# Side-chain swaps in a minibinder against Campylobacter MlaB

The target is MlaB, a putative component of the lipid asymmetry ABC transporter MlaABCDEF from Campylobacter.

Target sequence: MSFYLKIGLMSRICLGAISAFMLSGCLAKNANKLEYYEIGYDESSRNLICDRRADRFVNLAYIKAQSGYDSRDIIIKNGTNISKMKDIKYIATPKDMLKKALMLYMYNNCHVKFASDATLQMGLNIIEMSLRDDIAFIQIAVELKDSDKMALSDIITIEQSYETNPINALNMALNKALERIHSLVLEL

Starting binder sequence: DDLEERYDAIMELAEKEYLPKIEDEEARKKYIEEFEAEVEKLEAEMERIKAAKEAAKDLSEKERARRARIKMVMALLDLYFAAEDLFNKYA

Predicted structure:
Amino acid sequence: MSFYLKIGLMSRICLGAISAFMLSGCLAKNANKLEYYEIGYDESSRNLICDRRADRFVNLAYIKAQSGYDSRDIIIKNGTNISKMKDIKYIATPKDMLKKALMLYMYNNCHVKFASDATLQMGLNIIEMSLRDDIAFIQIAVELKDSDKMALSDIITIEQSYETNPINALNMALNKALERIHSLVLEL
Amino acid sequence: DDLEERYDAIMELAEKEYLPKIEDEEARKKYIEEFEAEVEKLEAEMERIKAAKEAAKDLSEKERARRARIKMVMALLDLYFAAEDLFNKYA
């Protein structure tokens, strides 16, 4: 009688410990391995536009992004269906990455300088930064004002095809956008 | 004319920098074929820009020339991008 009761009690204690351990395992199953990516200025970019012209000074008046492109989520757009990559994010928002990349581009390329007192005012608005099937898609509205008069209003659209590396394609698309922005300022 | 200088620099880039670095003969042949198609697109775009400039009589001559130049520079930038993209594809 006593031996059977002792075995029964030890079995309940072991079962309780096993159950508590299994519940602790459930708490760990939502651990997330996030990968963070930056798209930014590519120092290997070639500058065929550096010629013998005078420097142009520009004030970066604003950078903004449309709703849906103002977070660190990497957007996938298939027609009207909008989703995001689950375990991968940008290291910063699209507007913050664009600002840094643009600053680096202009410092490492010729004839465009940022100055807060410049009469030429530049505004950038990210309309879209997404993956569409096998294309990295970036669309940026550019507004250039000279002494409060509109000098240029344009939309830059970059489509970068990819096969295996969508983040690299987004980076390539960003750098093409930087080159277009730089060229728009130079040609104004 | 500096637009001609930019065009020549892009052609030189493709012929002397990119093309020799493509070791596979079939890839090099495809590069040449596709890049020549991009040059034809540029030439057609230049003609469209010239025609649009002449048709926009509701703008000053200075404004028409500025808009046309911006478009021509953007078209040249597209050819520059194509030269690099095709190199990345076939190299």

All structures and binding outcomes here are computed predictions, and none comes from an experiment.

## Round 1: D78→E

In the starting design, which is the first baseline, D78 on the binder's third helix forms a salt bridge with target R180. Swapping it for glutamate makes predicted binding much weaker. The model no longer places the binder reliably. Since the charge is preserved, the extra methylene may carry the carboxylate beyond its best position.

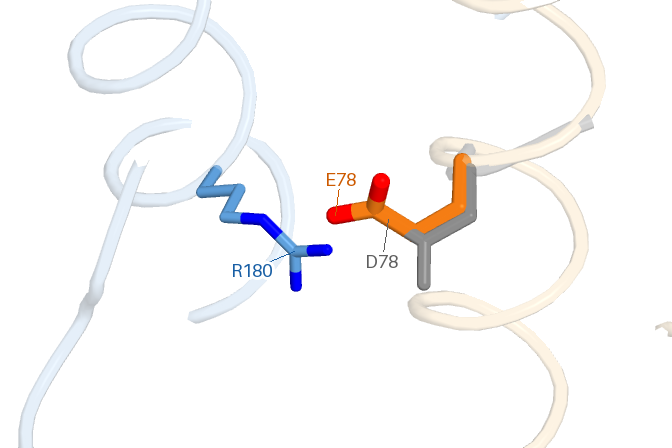
The D78→E variant overlaid on the baseline pose near R180, with the old side chain gray, the new one orange and target residues blue. The close-ups each come from a single predicted structure, whose polar contacts are dashed; the discussion ignores those that don't recur across predictions.

## Round 2: R69→Y

Binder R69, also on helix 3, pairs with target E187 while lying near the similarly charged R53. With tyrosine here, predicted affinity decreases sharply. No dependable binding arrangement emerges, suggesting that the salt bridge is worth more than any relief from repulsion.

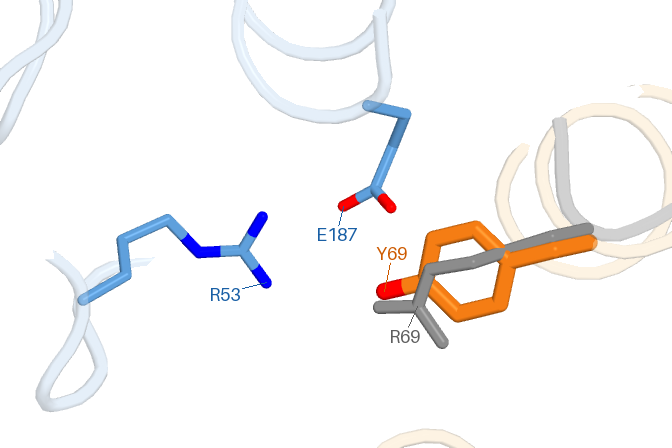
R69→Y superimposed on the baseline pose, with target R53 and E187.

## Round 3: E5→R and L77→V

E5, on the binder's first helix, has no lasting contact with the target, whereas L77 on helix 3 rests against target E179 and R180. The modelled interaction gets far weaker with this pair of swaps. R5 grazes target D51, and V77 only brushes E179, R180 and S183. The binder moves, losing M74's packing against target R180 and Y80's hydrogen bond to the target R46 backbone. Valine may be too short, although its effect is not isolated.

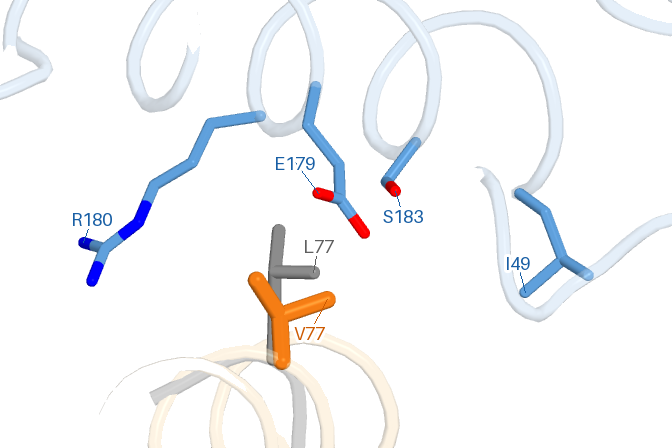
L77→V beside target E179, R180 and S183.

## Round 4: E17→Q and F81→L

Binder E17 makes no consistent target contact, while the F81 ring lies against target K176 and E179. Changing both is computed to be highly unfavorable. The binder's placement becomes uncertain. Losing the broad aromatic face is a plausible cause, but Q17 could contribute.

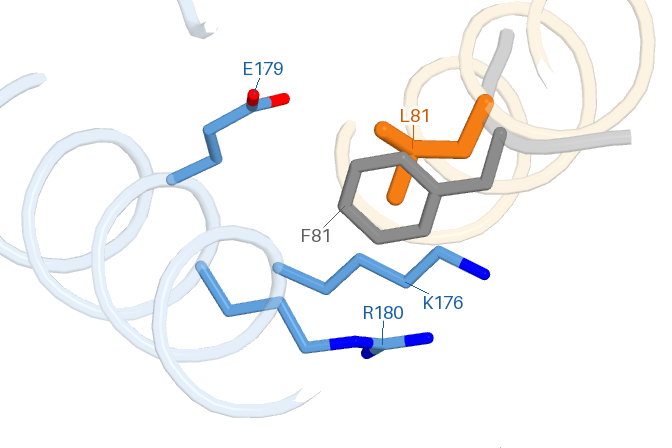
F81→L with target K176, E179 and R180.

## Round 5: E5→D and E17→R

Both swaps replace helix 1 glutamates that have no regular partner on the target. Predicted binding is greatly reduced. Neither new residue engages the target either, so the contacts leave this result unexplained.

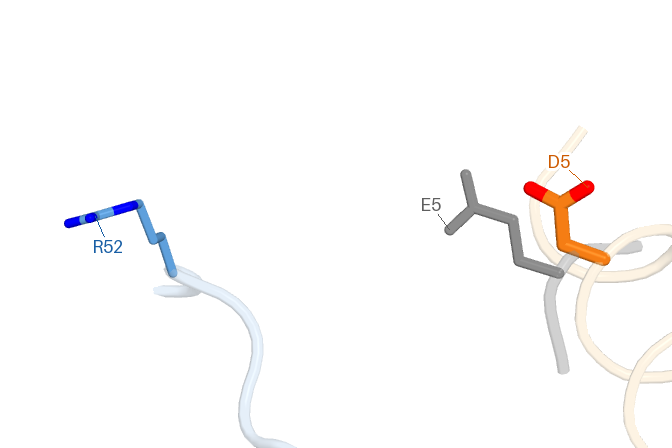
E5→D shown with target R52.

## Round 6: E5→Q and D78→S

This round neutralizes two binder acids: the unengaged E5, and D78, the partner of target R180. Predicted affinity decreases steeply. The model cannot settle on a bound position. Serine cannot form the salt bridge, which, alongside round 1, suggests a need for both aspartate's charge and its length, though Q5 complicates the comparison.

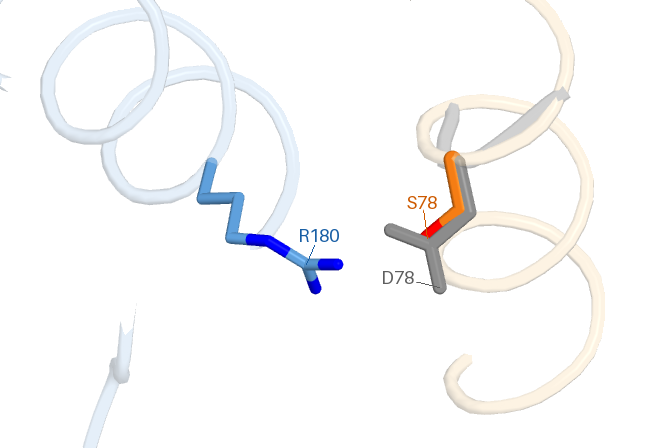
D78→S laid over the baseline pose at target R180.

## Round 7: R6→A and L13→K

On helix 1, R6 lies against target I49 and forms salt bridges with D51 and E187, despite the nearby positive R53. Binder L13 just reaches target L48. After these swaps, predicted binding is far weaker. No trustworthy complex is obtained. Alanine gives up arginine's reach and charge, and lysine brings a charge toward a nonpolar residue, so either could be responsible.

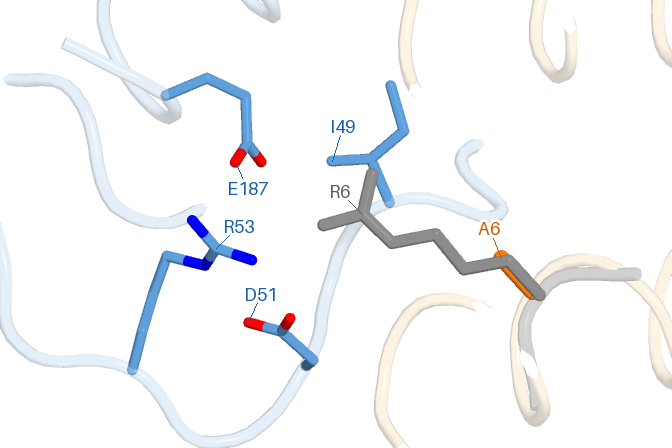
R6→A overlaid on the baseline pose, with target I49, D51, R53 and E187.

## Round 8: R6→H and Y80→W

The binder's R6, which links target D51 and E187, is replaced together with Y80, which contacts target L48 and hydrogen-bonds to the R46 backbone. The combination is computed to be strongly unfavorable. Its docking is unresolved. Histidine is shorter than arginine and mostly neutral, while tryptophan lacks tyrosine's hydroxyl and may crowd the target loop.

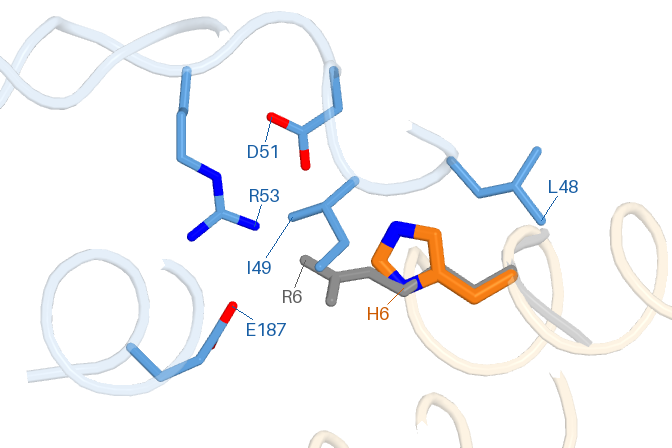
R6→H superimposed on the baseline pose near target I49, D51, R53 and E187.

## Round 9: L77→I

Binder L77, which sits against target E179 and R180, becomes its isomer. The modelled interaction gets weaker. I77 makes only glancing contact with target R180 and S183, and binder Y80 loses its hydrogen bond to the R46 backbone. Isoleucine, like the valine of round 3, branches close to the main chain, and that shape probably fits less well than leucine's.

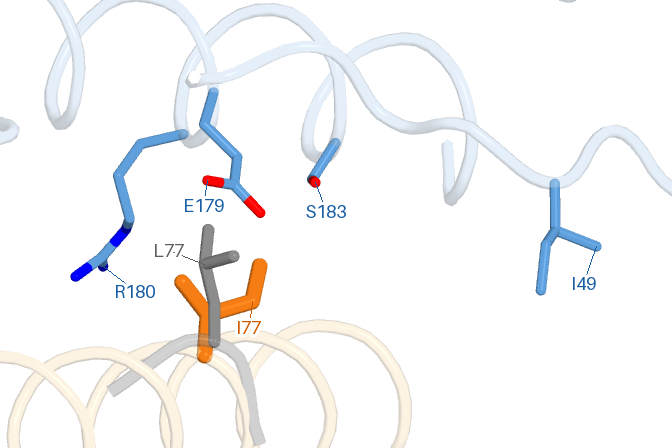
L77→I beside target E179, R180 and S183.

## Round 10: V73→L

V73 on binder helix 3 nestles against target E187. Enlarging it to leucine leaves predicted binding much reduced. The model finds no convincing way to dock the variant. There may be little spare room beside E187, which also pairs with the binder's R6 and R69.

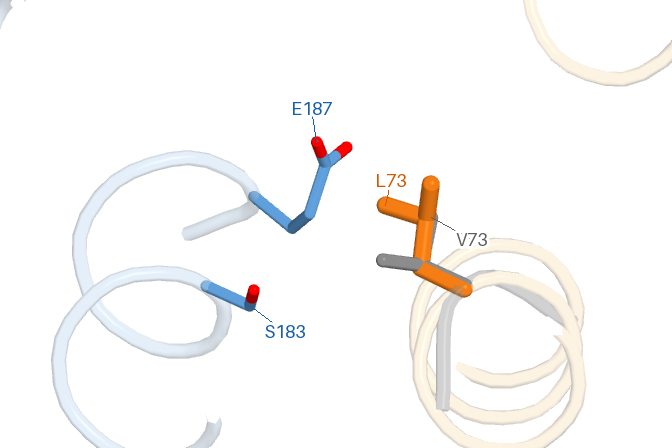
V73→L laid over the baseline pose, with target S183 and E187.

## Round 11: E5→P and K21→V

Neither E5 nor K21, both on binder helix 1, holds a persistent contact with the target. With proline and valine in their places, predicted binding is stronger, and this design becomes the baseline. P5 lightly touches target I49, V21 remains unengaged, and binder A9 now meets target L48 and I49. Proline may reshape the start of the helix and bring it toward this nonpolar stretch of loop, but the two swaps cannot be credited separately.

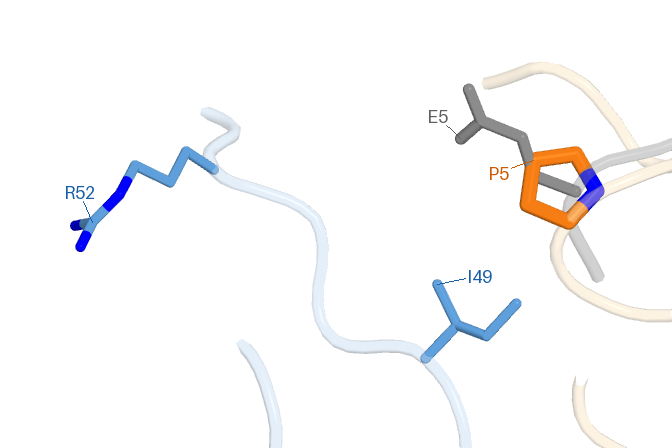
E5→P with target I49 and R52.

## Round 12: Y80→K

In the new baseline, binder Y80 hydrogen-bonds to the target R46 backbone and leans against L48 and E179. Predicted affinity increases with lysine, and the swap is carried forward. K80 preserves these contacts and adds a salt bridge to E179. Its hydrocarbon stem apparently replaces the ring's packing, while its charged tip suits both a backbone carbonyl and a carboxylate.

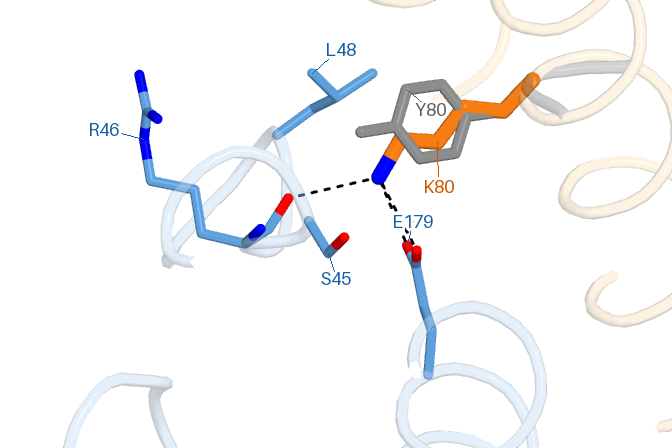
Y80→K among target S45, R46, L48 and E179.

## Round 13: M74→D and D85→S

On binder helix 3, M74 spans target R180, S183 and L184, while D85 pairs with K176 and hydrogen-bonds to Q160. These swaps make the modelled interaction much weaker. The binder has no well-defined position. A short acid is probably a poor substitute for methionine beside L184, and serine forfeits a salt bridge, but their shares of the loss are unknown.

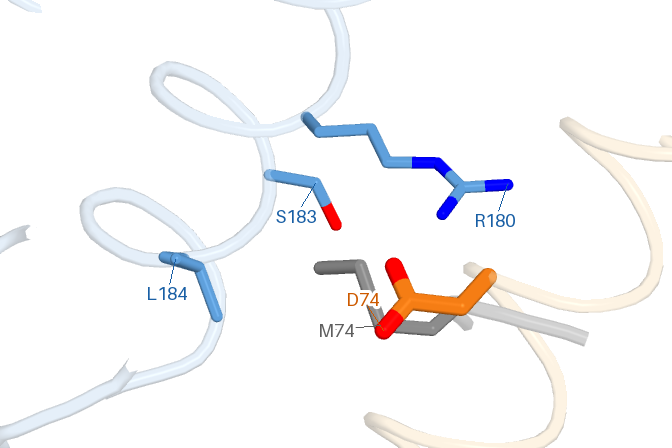
M74→D beside target R180, S183 and L184.

## Round 14: I70→L and F81→L

Binder I70 abuts target E187, and F81 covers target K176 and E179. With leucine at both positions, predicted binding is greatly reduced. L70 reaches E187 and L188, but L81 only skims E179 and R180. The binder shifts, separating its A9 and L13 from target L48 and its R66 from L188. The echo of round 4 suggests that position 81 needs a larger side chain, although F81→L is never tested alone.

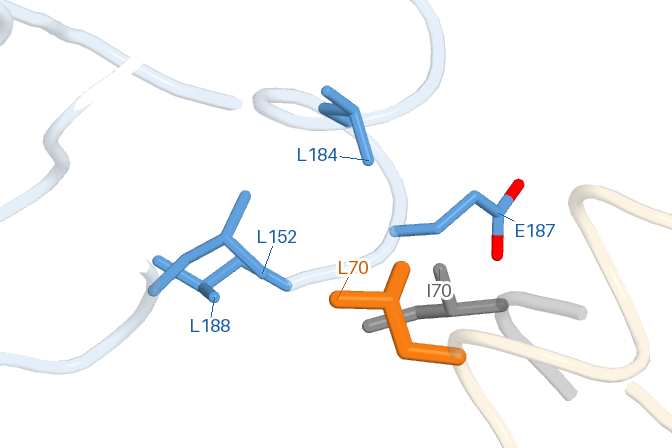
I70→L with target L152, L184, E187 and L188.

## Round 15: F81→W and E84→I

Binder F81, against target K176 and E179, is swapped along with E84, which has only marginal contact with K176. Predicted binding is improved, and both swaps join the baseline. W81 lies against target S45, N175 and K176 and hydrogen-bonds to E179, while I84 grazes S44 and M172. Binder K80 also gains a hydrogen bond to the target S45 backbone. The indole's larger surface and NH donor offer a likely explanation, though I84 may help too.

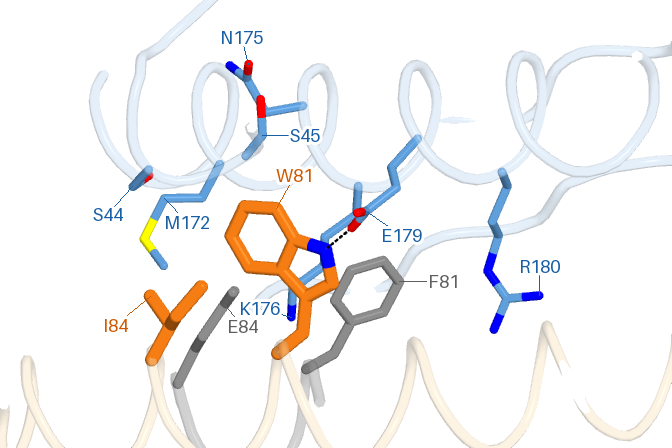
F81→W and E84→I with target S44, S45, M172, N175, K176 and E179.

## Round 16: L13→R

By now, binder L13 is seated against target L48. Replacing it with arginine is computed to be very unfavorable. R13 finds no stable partner and the binder is displaced: its A9 leaves target L48, and its R6 loses both I49 and the salt bridge to D51. The leucine pairing seems to hold helix 1 against the target loop.

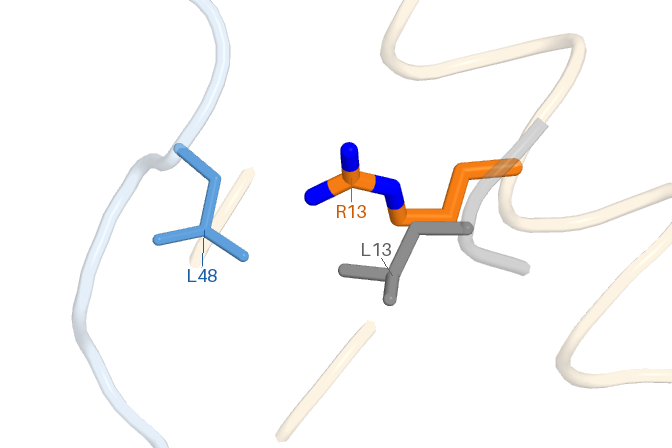
L13→R beside target L48.

## Round 17: P5→G and N88→W

Both binder residues lie at the fringe of the interface, P5 brushing target I49 and N88 brushing M172. Predicted affinity decreases substantially when they are swapped. G5 loses touch with the target, and W88, for all its size, still only grazes M172. Binder R6 loses I49 and D51, and K80 loses its bond to the S45 backbone. Flexible glycine may loosen helix 1, but tryptophan could also disturb the fit.

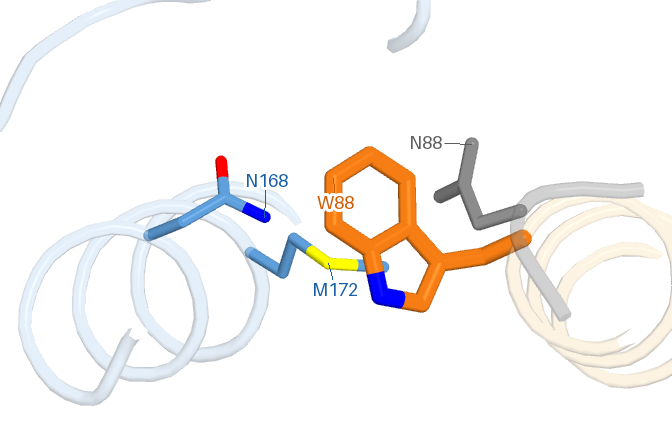
N88→W with target N168 and M172.

## Round 18: L13→K

Binder L13, the partner of target L48, becomes lysine, this time as a lone swap. Predicted binding is weaker, though less drastically than with arginine. K13 makes no sustained contact, and again binder A9 parts from L48 and R6 from I49 and D51. Both results point to a preference for a nonpolar side chain here.

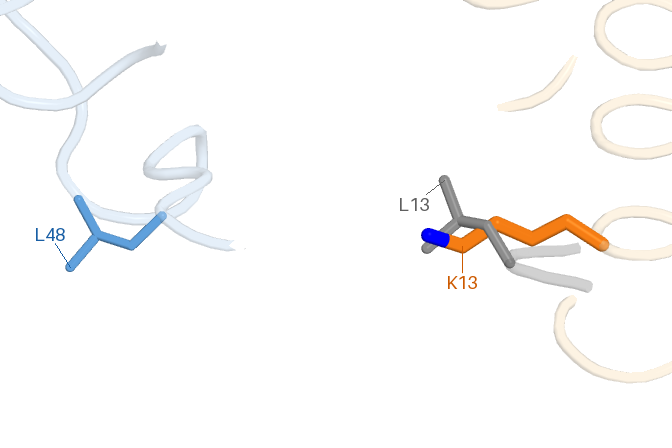
L13→K beside target L48.

## What the predictions favor against MlaB

The best design comes from round 15 and carries E5→P, K21→V, Y80→K, F81→W and E84→I. Its interface is modelled with confidence, and its predicted binding is much stronger than the starting design's.

Final binder sequence: DDLEPRYDAIMELAEKEYLPVIEDEEARKKYIEEFEAEVEKLEAEMERIKAAKEAAKDLSEKERARRARIKMVMALLDLKWAAIDLFNKYA

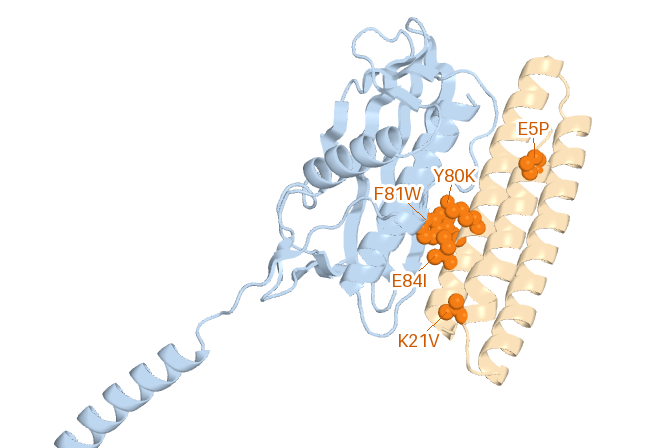
The final complex, with the target pale blue, the binder pale orange and side chains that differ from the start as orange spheres.

Binder helix 3 carries most of the interface, and the predictions favor charges matched to the target along it: R69 for E187, D78 for R180, K80 for E179, and D85 for K176. Between them lie closely fitted nonpolar side chains, with I70 and a compact V73 against target E187, M74 across R180, S183 and L184, and L77 against E179 and R180. Binder R66 adds contact with target L188. Position 80 suits a long, positive donor that also reaches the target's S45 and R46 backbone. Position 81 appears to suit a large aromatic, with tryptophan favored in combination with I84.

On helix 1, the predictions favor R6 reaching target D51 and E187, with nonpolar A9 and L13 against target L48. P5 and V21 are favored as a pair, although neither makes a substantial contact.

The predictions argue against a positive charge at binder position 13, tyrosine at 69, leucine at 73, β-branching at 77 and a longer acid at 78. On the less direct evidence of paired swaps, they also discourage replacing R6, M74 or D85, or shrinking residue 81. Even conservative swaps can greatly reduce predicted binding on this surface, where length and shape seem to matter alongside charge.